Side-chain substitutions in a minibinder against a prophage regulator

A leucine on one of the target's helices lies among aromatic side chains from the starting binder, with charged residues close by. The target is the putative prophage lambdaCh01 transcriptional regulator from Bacillota, possibly just one domain of it, and the binder is a 78-residue miniprotein. All structures and effects on binding described here come from computation, not experiment.

Target sequence: MSYRDIMIYKIAREKSGLTQEEVIERLAELNIKLSTRQLSRYENEELIPTSYLVSRLMKIYNAEWLGYMHLQLKDDVGRILLPPVSFEDLGITVLKFQKEYGDIKEIEQLMIKMACDNKIDDTERQEWDQKVKKEVRELVSASLAVVYREEENSLEVV

Starting binder: HFNFAKYYSPEQLEFFAKKLLKKLKKLKKEAEESGEDDEISKKHYEDLKEVYELVAFDLYLYQGYSEEEAKNKIENDL

Folding the sequences together gives this model.
């Protein structure tokens, strides 16, 4: 499923088992006024919720993955800076992590050489940017998938 | 480069290969139906594809295929 077509706020609420009314009540307990109509607008992606609202929804839904998805899909800085992360079931998450961890071992000697020099010279710049940073970024992505994955039965949260 | 056969039995490799392939076909179908694909969705597909290729390669070698036969089967699977 394309992430463009995923309504992440709706999915997070549905997986939490809460109705929109229950979410509104919990938000009111946190001094946040929101109507079910306004919540529906966020869930249908007619509006983008603020980071403040998302931070509360993450706690209400117990869904750290929602926070990361918000940042990587909806926040201008997050879309530029954050490595893309896909949230999978536990098995696929572990396989992805094992692969990316293994890929780091292949660039380890290059990283060691650069660390011993304590400099990245002009001839090493391209390898640093294209291999070292790329593979480390892939490992960070796989690591975040481990850290923020939703518990069992998160297969539909892609 | 990564070798999943060091860590997983043939039965486990087959389980994961089937799961990954099913998910890859679903993602491909959904991308075709939408007519557009964003950068994150493209990376999602490519990441799963990379994992599938490694798992399936090790599985096919275990089943007795040559490296070239395994690569060809993977291309046909996708």
């Amino acid at each position: 499923m394309s992430y463009r077509d995923i309504m992440i706020y709706k999915i997070a609420r549905e997986k939490s088992g809460l109705t929109q009314e229950e979410v509104i009540e919990r938000l009111a307990e946190l001094n946040i006024k929101l109507s079910t109509r306004q919540l529906s607008r966020y869930e249908n992606e007619e509006l983008i919720p603020t980071s403040y609202l998302v931070s509360r929804l993450m706690k209400i839904y117990n869904a750290e993955w929602l926070g990361y998805m918000h940042l990587q899909l909806k926040d201008d800085v997050g879309r530029i800076l954050l490595p893309p992360v896909s949230f999978e079931d536990l098995g696929i998450t572990v396989l992805k992590f094992q692969k990316e961890y293994g890929d780091i071992k292949e660039i380890e000697q290059l990283m060691i050489k650069m660390a011993c020099d304590n400099k990245i010279d002009d001839t090493e710049r391209q390898e640093w940017d294209q291999k070292v940073k790329k593979e480390v970024r892939e490992l960070v992505s796989a690591s975040l998938a481990v850290v923020y994955r939703e518990e069992e039965n998160s297969l539909e949260v892609v | 480069h990564f070798n999943f056969a060091k860590y997983y039995s043939p039965e486990q490799l087959e389980f994961f290969a089937k799961k990954l392939l099913k998910k890859l076909k679903k993602l491909k179908k959904e991308a075709e139906e939408s007519g557009e694909d964003d950068e994150i969705s493209k990376k999602h597909y490519e990441d799963l594809k990379e994992v599938y290729e490694l798992v399936a390669f090790d599985l096919y070698l275990y089943q007795g295929y040559s490296e070239e036969e395994a690569k060809n089967k993977i291309e046909n699977d996708l």

That leucine is the target's Leu95. The binder meets it with Phe4 and Tyr8 from its opening loop, Phe16 from its first helix and Val51 from its second. Every substitution below is made in the binder, and each mutant is built on and compared with the running best, initially the starting design.

Phe4→Leu with Lys43→Asn is predicted to be harmful. Leu4 still rests against the target's Leu95, but Asn43 loses the lysine's salt bridge to target Glu138 and only grazes Pro84. Either the smaller side chain at 4 or the lost charge could be responsible.

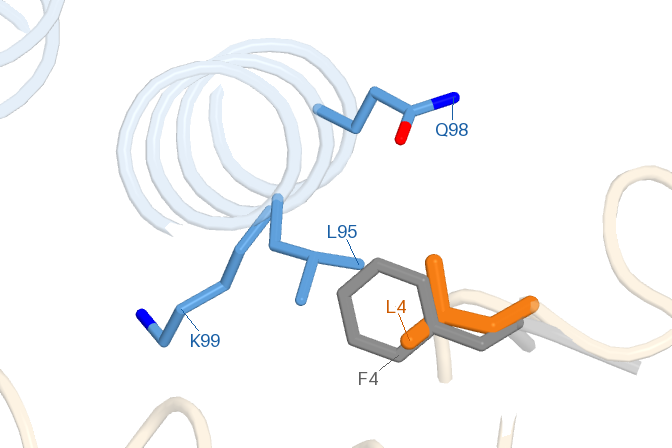
Phe4→Leu beside target Leu95, Gln98 and Lys99, with the old side chain gray, the new one orange and target residues blue. Only one of the repeated predictions is pictured each time, with dashes for its possible hydrogen bonds; only those that persist from model to model count as bonds in the text.

With Asp38→Glu and Glu50→Trp, predicted affinity is much lower. Asp38 only brushes the target's Tyr3, and Glu38 finds no stable partner. Trp50 lies against target Lys99 but cannot replace the glutamate's salt bridge to it. This mutant alone cannot separate the two effects.

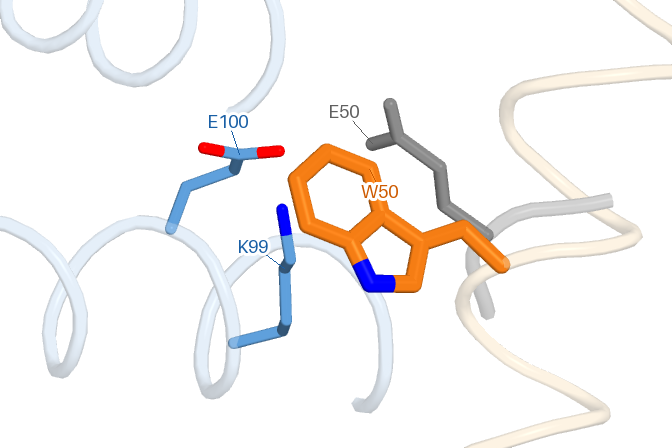
Glu50→Trp near target Lys99 and Glu100.

Tyr8→Phe is predicted to be very harmful. The tyrosine leans on the target's Leu95 and Gln98 and hydrogen-bonds to Gln98, whereas the mutant cannot be placed reliably on the target. Only a hydroxyl is removed, which suggests that its hydrogen bond helps anchor the loop.

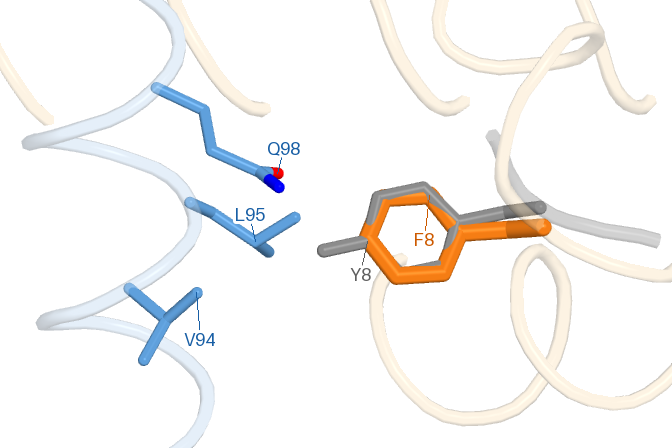
Tyr8→Phe with target Val94, Leu95 and Gln98.

His44→Arg raises predicted affinity. On the second helix, both side chains contact the target's Tyr3 and Ser86, but the histidine's hydrogen bond to Glu88 becomes a salt bridge. A long, positively charged side chain probably suits this acidic spot better. The mutant becomes the running best.

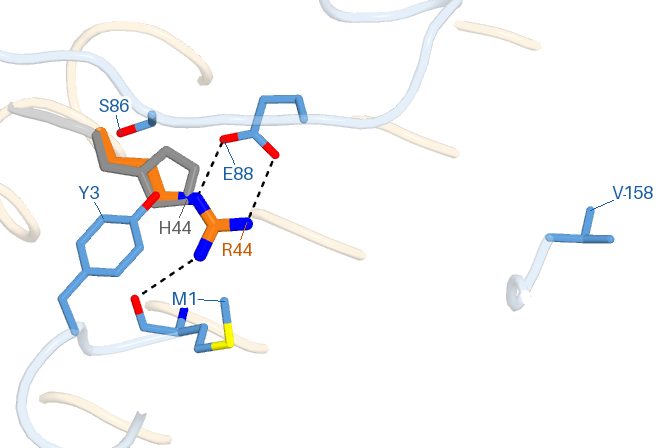
His44→Arg among target Tyr3, Ser86 and Glu88.

Ser41→Leu lowers predicted affinity. The serine hydrogen-bonds to the backbone of the target's Tyr3, while leucine has no hydroxyl and merely skims Ser2. The binder's Ile40 also loses target Gln72. A small polar group seems to fit here better than hydrophobic bulk.

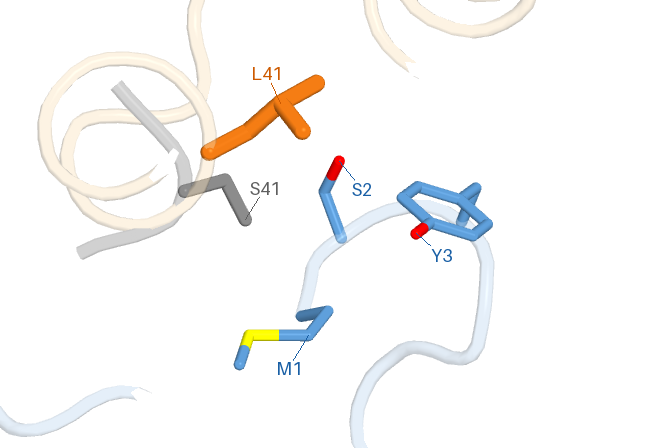
Ser41→Leu beside target Met1, Ser2 and Tyr3.

Together, Ile40→Ala and Arg44→Gln are predicted to be harmful. Ile40 nestles among the target's Tyr3, Gln72, Leu73 and Pro84, of which alanine reaches only Tyr3. Gln44 lets go of Tyr3 and reduces the Glu88 salt bridge to a hydrogen bond. Both losses plausibly contribute.

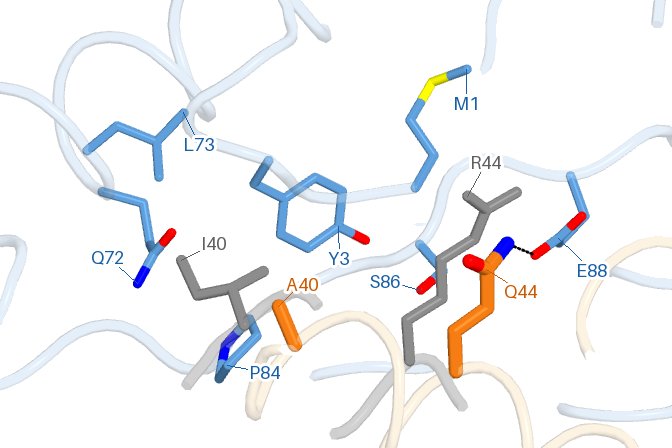
Ile40→Ala and Arg44→Gln with target Tyr3, Gln72, Leu73, Pro84, Ser86 and Glu88.

Glu30→Ser is predicted to be harmless, though no improvement. On the first helix, a hydrogen bond to the backbone of the target's Met1 gives way to simple contact with that residue. This bond at the target's chain end appears dispensable. The running best keeps Glu30.

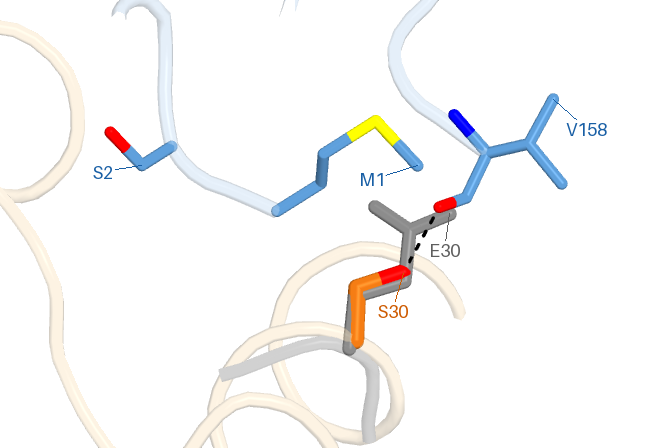
Glu30→Ser near target Met1, Ser2 and Val158.

For Arg44→Ala, predicted affinity is lower. Alanine hardly reaches the target's Tyr3 and Ser86, and the salt bridge to Glu88 disappears. As a lone substitution, it supports the view that arginine contributes through its reach, its charge or both.

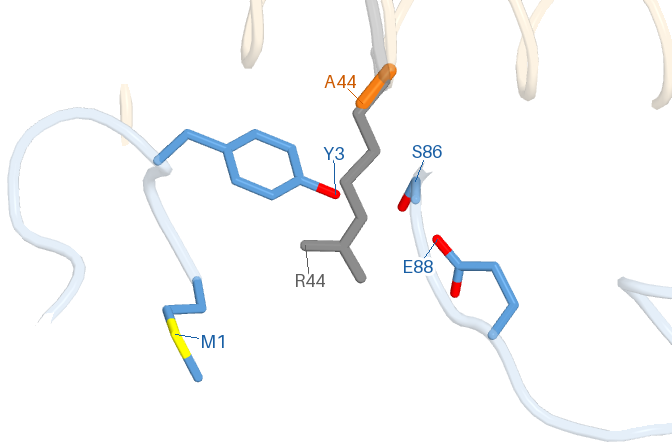
Arg44→Ala facing target Tyr3, Ser86 and Glu88.

Asp47→Glu leaves predicted affinity about the same. Both acids on the second helix form a salt bridge with the target's Lys96. Glutamate avoids the aspartate's closeness to the like-charged target Glu138 but fits less snugly against Lys96, and the binder's Phe2 loses target Lys99 and Gly102. These changes may cancel, and Asp47 stays.

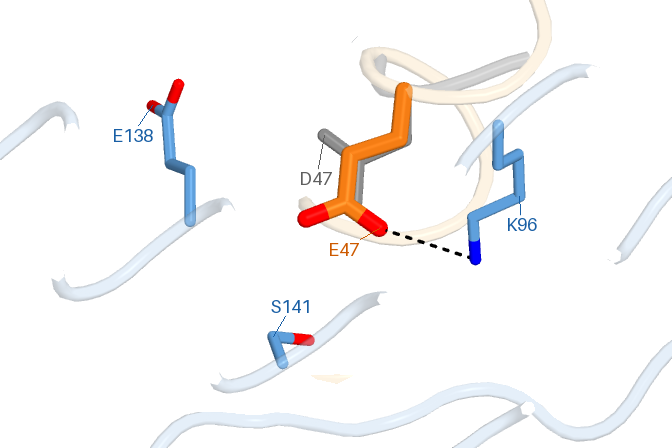
Asp47→Glu with target Lys96, Glu138 and Ser141.

Glu50→Trp, now on its own, is predicted to be very harmful. Tryptophan keeps contact with the target's Lys99 and removes a negative charge near Glu100 and Asp103, but it gives up the Lys99 salt bridge. Farther off, the binder's Glu36 loses its bridge to target Arg4. The charge pairing at 50 seems to outweigh the nearby repulsion, though the ring's bulk may also hurt.

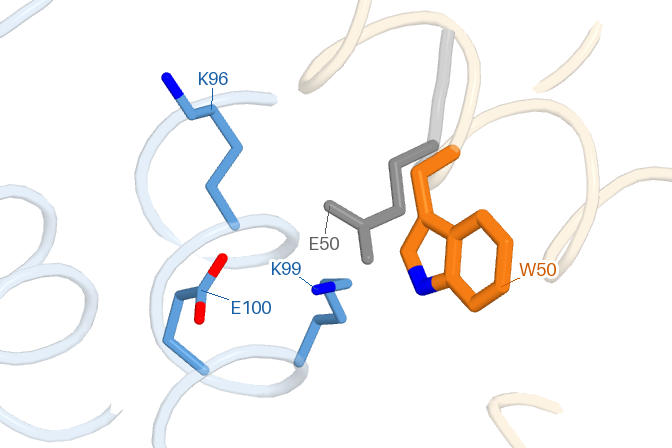
Glu50→Trp beside target Lys96, Lys99 and Glu100.

Combining Phe16→Leu with Asp47→Asn gives much lower predicted affinity. Leu16 still meets the target's Gly91 and Leu95, with a smaller surface than the ring offers. Neutral Asn47 loses the salt bridge to target Lys96. That is the more visible loss, but the share of each substitution is unknown.

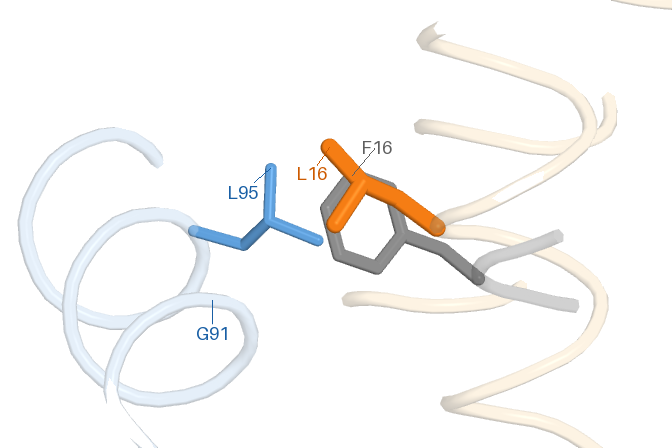
Phe16→Leu against target Gly91 and Leu95.

Lys23→Asn with Glu50→Leu is predicted to do great harm. From the first helix, Lys23 forms salt bridges with the target's Glu88 and Asp89 and lies along Ile92, while Glu50 pairs with target Lys99. The mutant has no dependable modelled position, so its contacts cannot be read. Removing complementary charges from both helices is a likely cause.

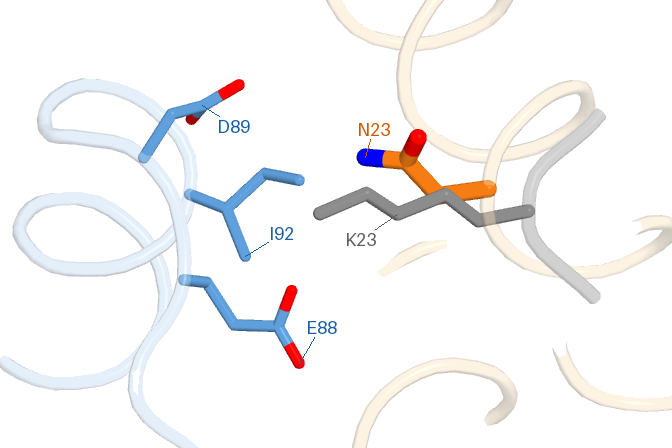
Lys23→Asn near target Glu88, Asp89 and Ile92.

Phe4→Tyr with Ile40→Leu is predicted to be helpful. Tyr4 keeps the ring against the target's Leu95 and adds a hydrogen bond to that residue's backbone. Leu40 meets the same target residues as isoleucine, namely Tyr3, Gln72, Leu73 and Pro84. The new bond or a better-shaped fit could explain the gain, as neither substitution is tested alone. Both pass into the running best.

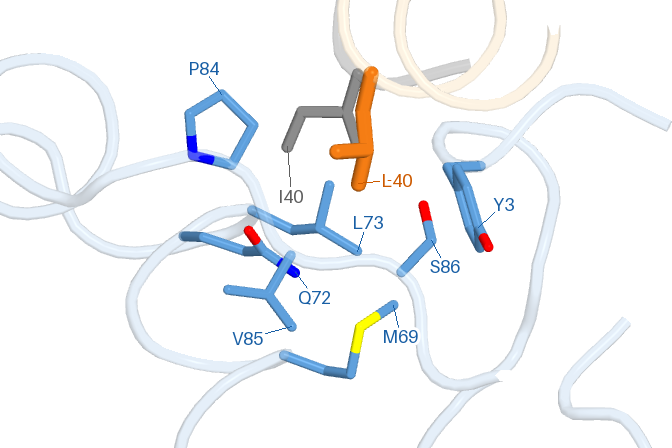
Ile40→Leu among target Tyr3, Met69, Gln72, Leu73 and Pro84.

Arg44→His and Asp47→Ser together lower predicted affinity. Arg44, which now bridges to the target's Glu156 as well as Glu88, is replaced by a side chain that retains only Ser86 and a hydrogen bond to Glu88. Ser47 gives up the salt bridge to target Lys96. The earlier comparison of histidine and arginine suggests that position 44 explains at least part of the drop.

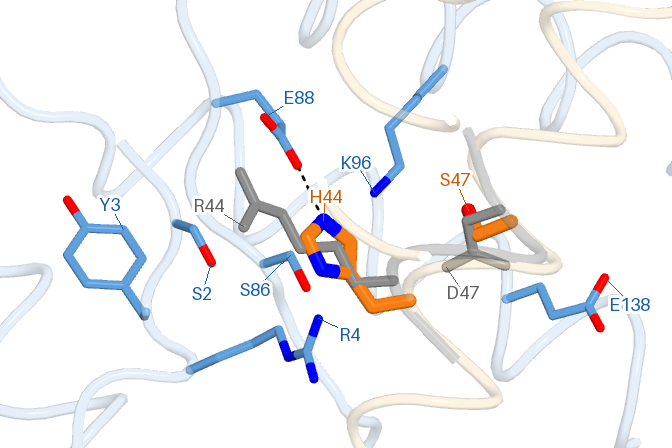
Arg44→His and Asp47→Ser with target Tyr3, Ser86, Glu88, Lys96 and Glu138.

The pairing of Lys43→Glu and Arg44→Leu is predicted to be harmful. Glu43 trades a salt bridge with the target's Glu138 for one with Arg137. Leu44 spreads across target Tyr3, Pro84, Val85 and Ser86 but cannot pair with Glu88 or Glu156. The added nonpolar contact apparently fails to make up for what the two substitutions remove.

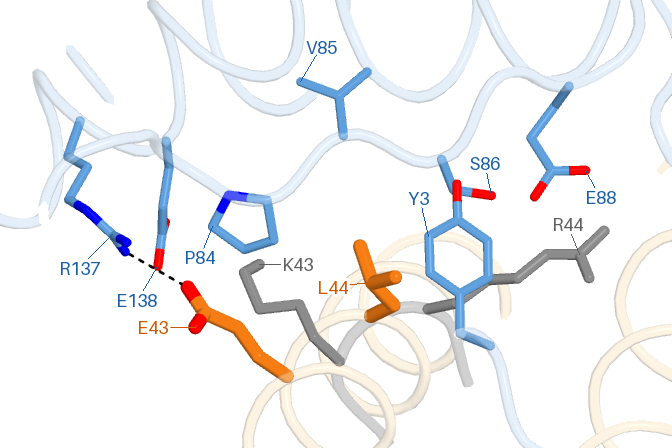
Lys43→Glu and Arg44→Leu with target Tyr3, Pro84, Ser86, Glu88, Arg137 and Glu138.

With Tyr8→Pro and Glu30→Phe, predicted affinity falls sharply. Pro8 loses the target's Gln98 and scarcely meets Leu95, and the binder's Tyr4 comes away from Leu95 too. Phe30 stays against target Met1 without the backbone hydrogen bond. Since serine shows that bond to be expendable and position 8 is already known to be sensitive, disruption of the loop is the likelier cause.

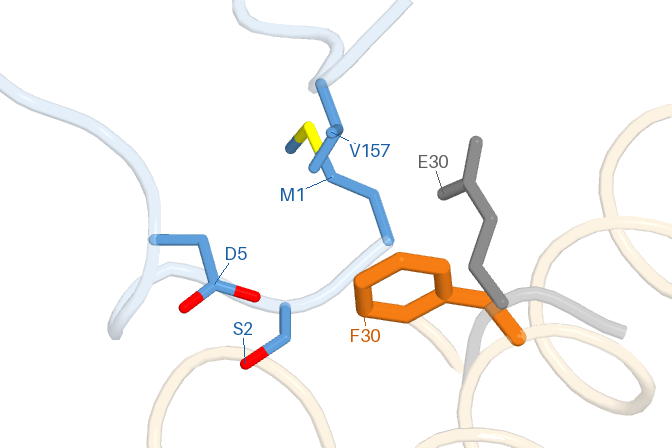
Glu30→Phe near target Met1, Ser2, Asp5 and Val157.

Leu48→Val is predicted to be harmful. On the second helix, leucine rests against the target's Glu88, while the shorter valine only brushes Ile92. The binder's Lys19 also loses target Ile92, and Lys23 its bridge to Asp89. Leucine may help support these neighbors, although some contacts are gained elsewhere.

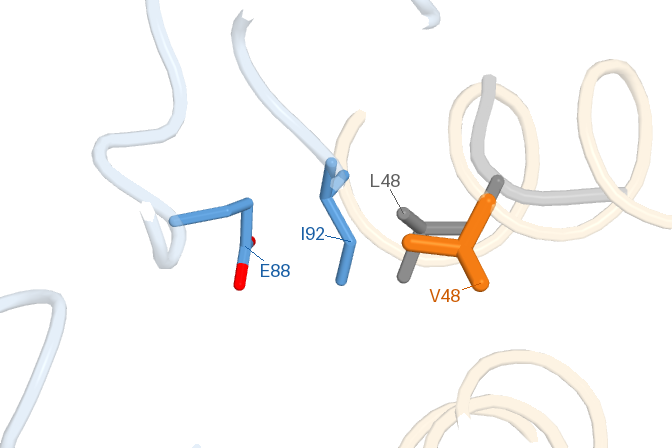
Leu48→Val beside target Glu88 and Ile92.

The best design overall carries Phe4→Tyr, Ile40→Leu and His44→Arg. Its predicted affinity is much higher than that of the starting design, and its interface is modelled with confidence.

Final binder: HFNYAKYYSPEQLEFFAKKLLKKLKKLKKEAEESGEDDELSKKRYEDLKEVYELVAFDLYLYQGYSEEEAKNKIENDL

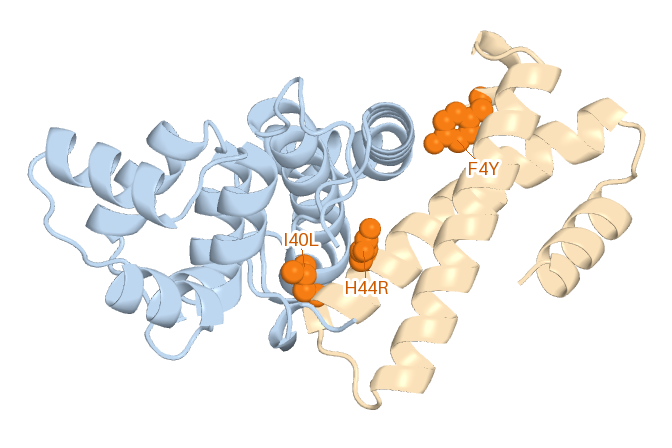
The final complex, with the target pale blue, the binder pale orange and side chains that differ from the start as orange spheres.

Against this target, the predictions favor aromatic side chains around its Leu95: above all tyrosine at binder position 8, bonded to target Gln98, along with Tyr4 and Phe16, whose separate contributions are less certain. They favor leucine at 40 between the target's Tyr3 and Pro84, leucine at 48, and a small hydrogen-bonding serine at 41.

They also favor matched charges. Arginine at binder position 44 suits the target's Glu88 and Glu156, and glutamate at 50 suits its Lys99. Either acid serves at 47, opposite target Lys96. Lysines at 23 and 43 face target acids and seem worth keeping, though they are only tested in combinations, while position 30 tolerates serine. The changes to avoid are removing the hydroxyl at 8, putting bulk at 41, shrinking the side chains at 40 or 48, and exchanging salt bridges for neutral contacts.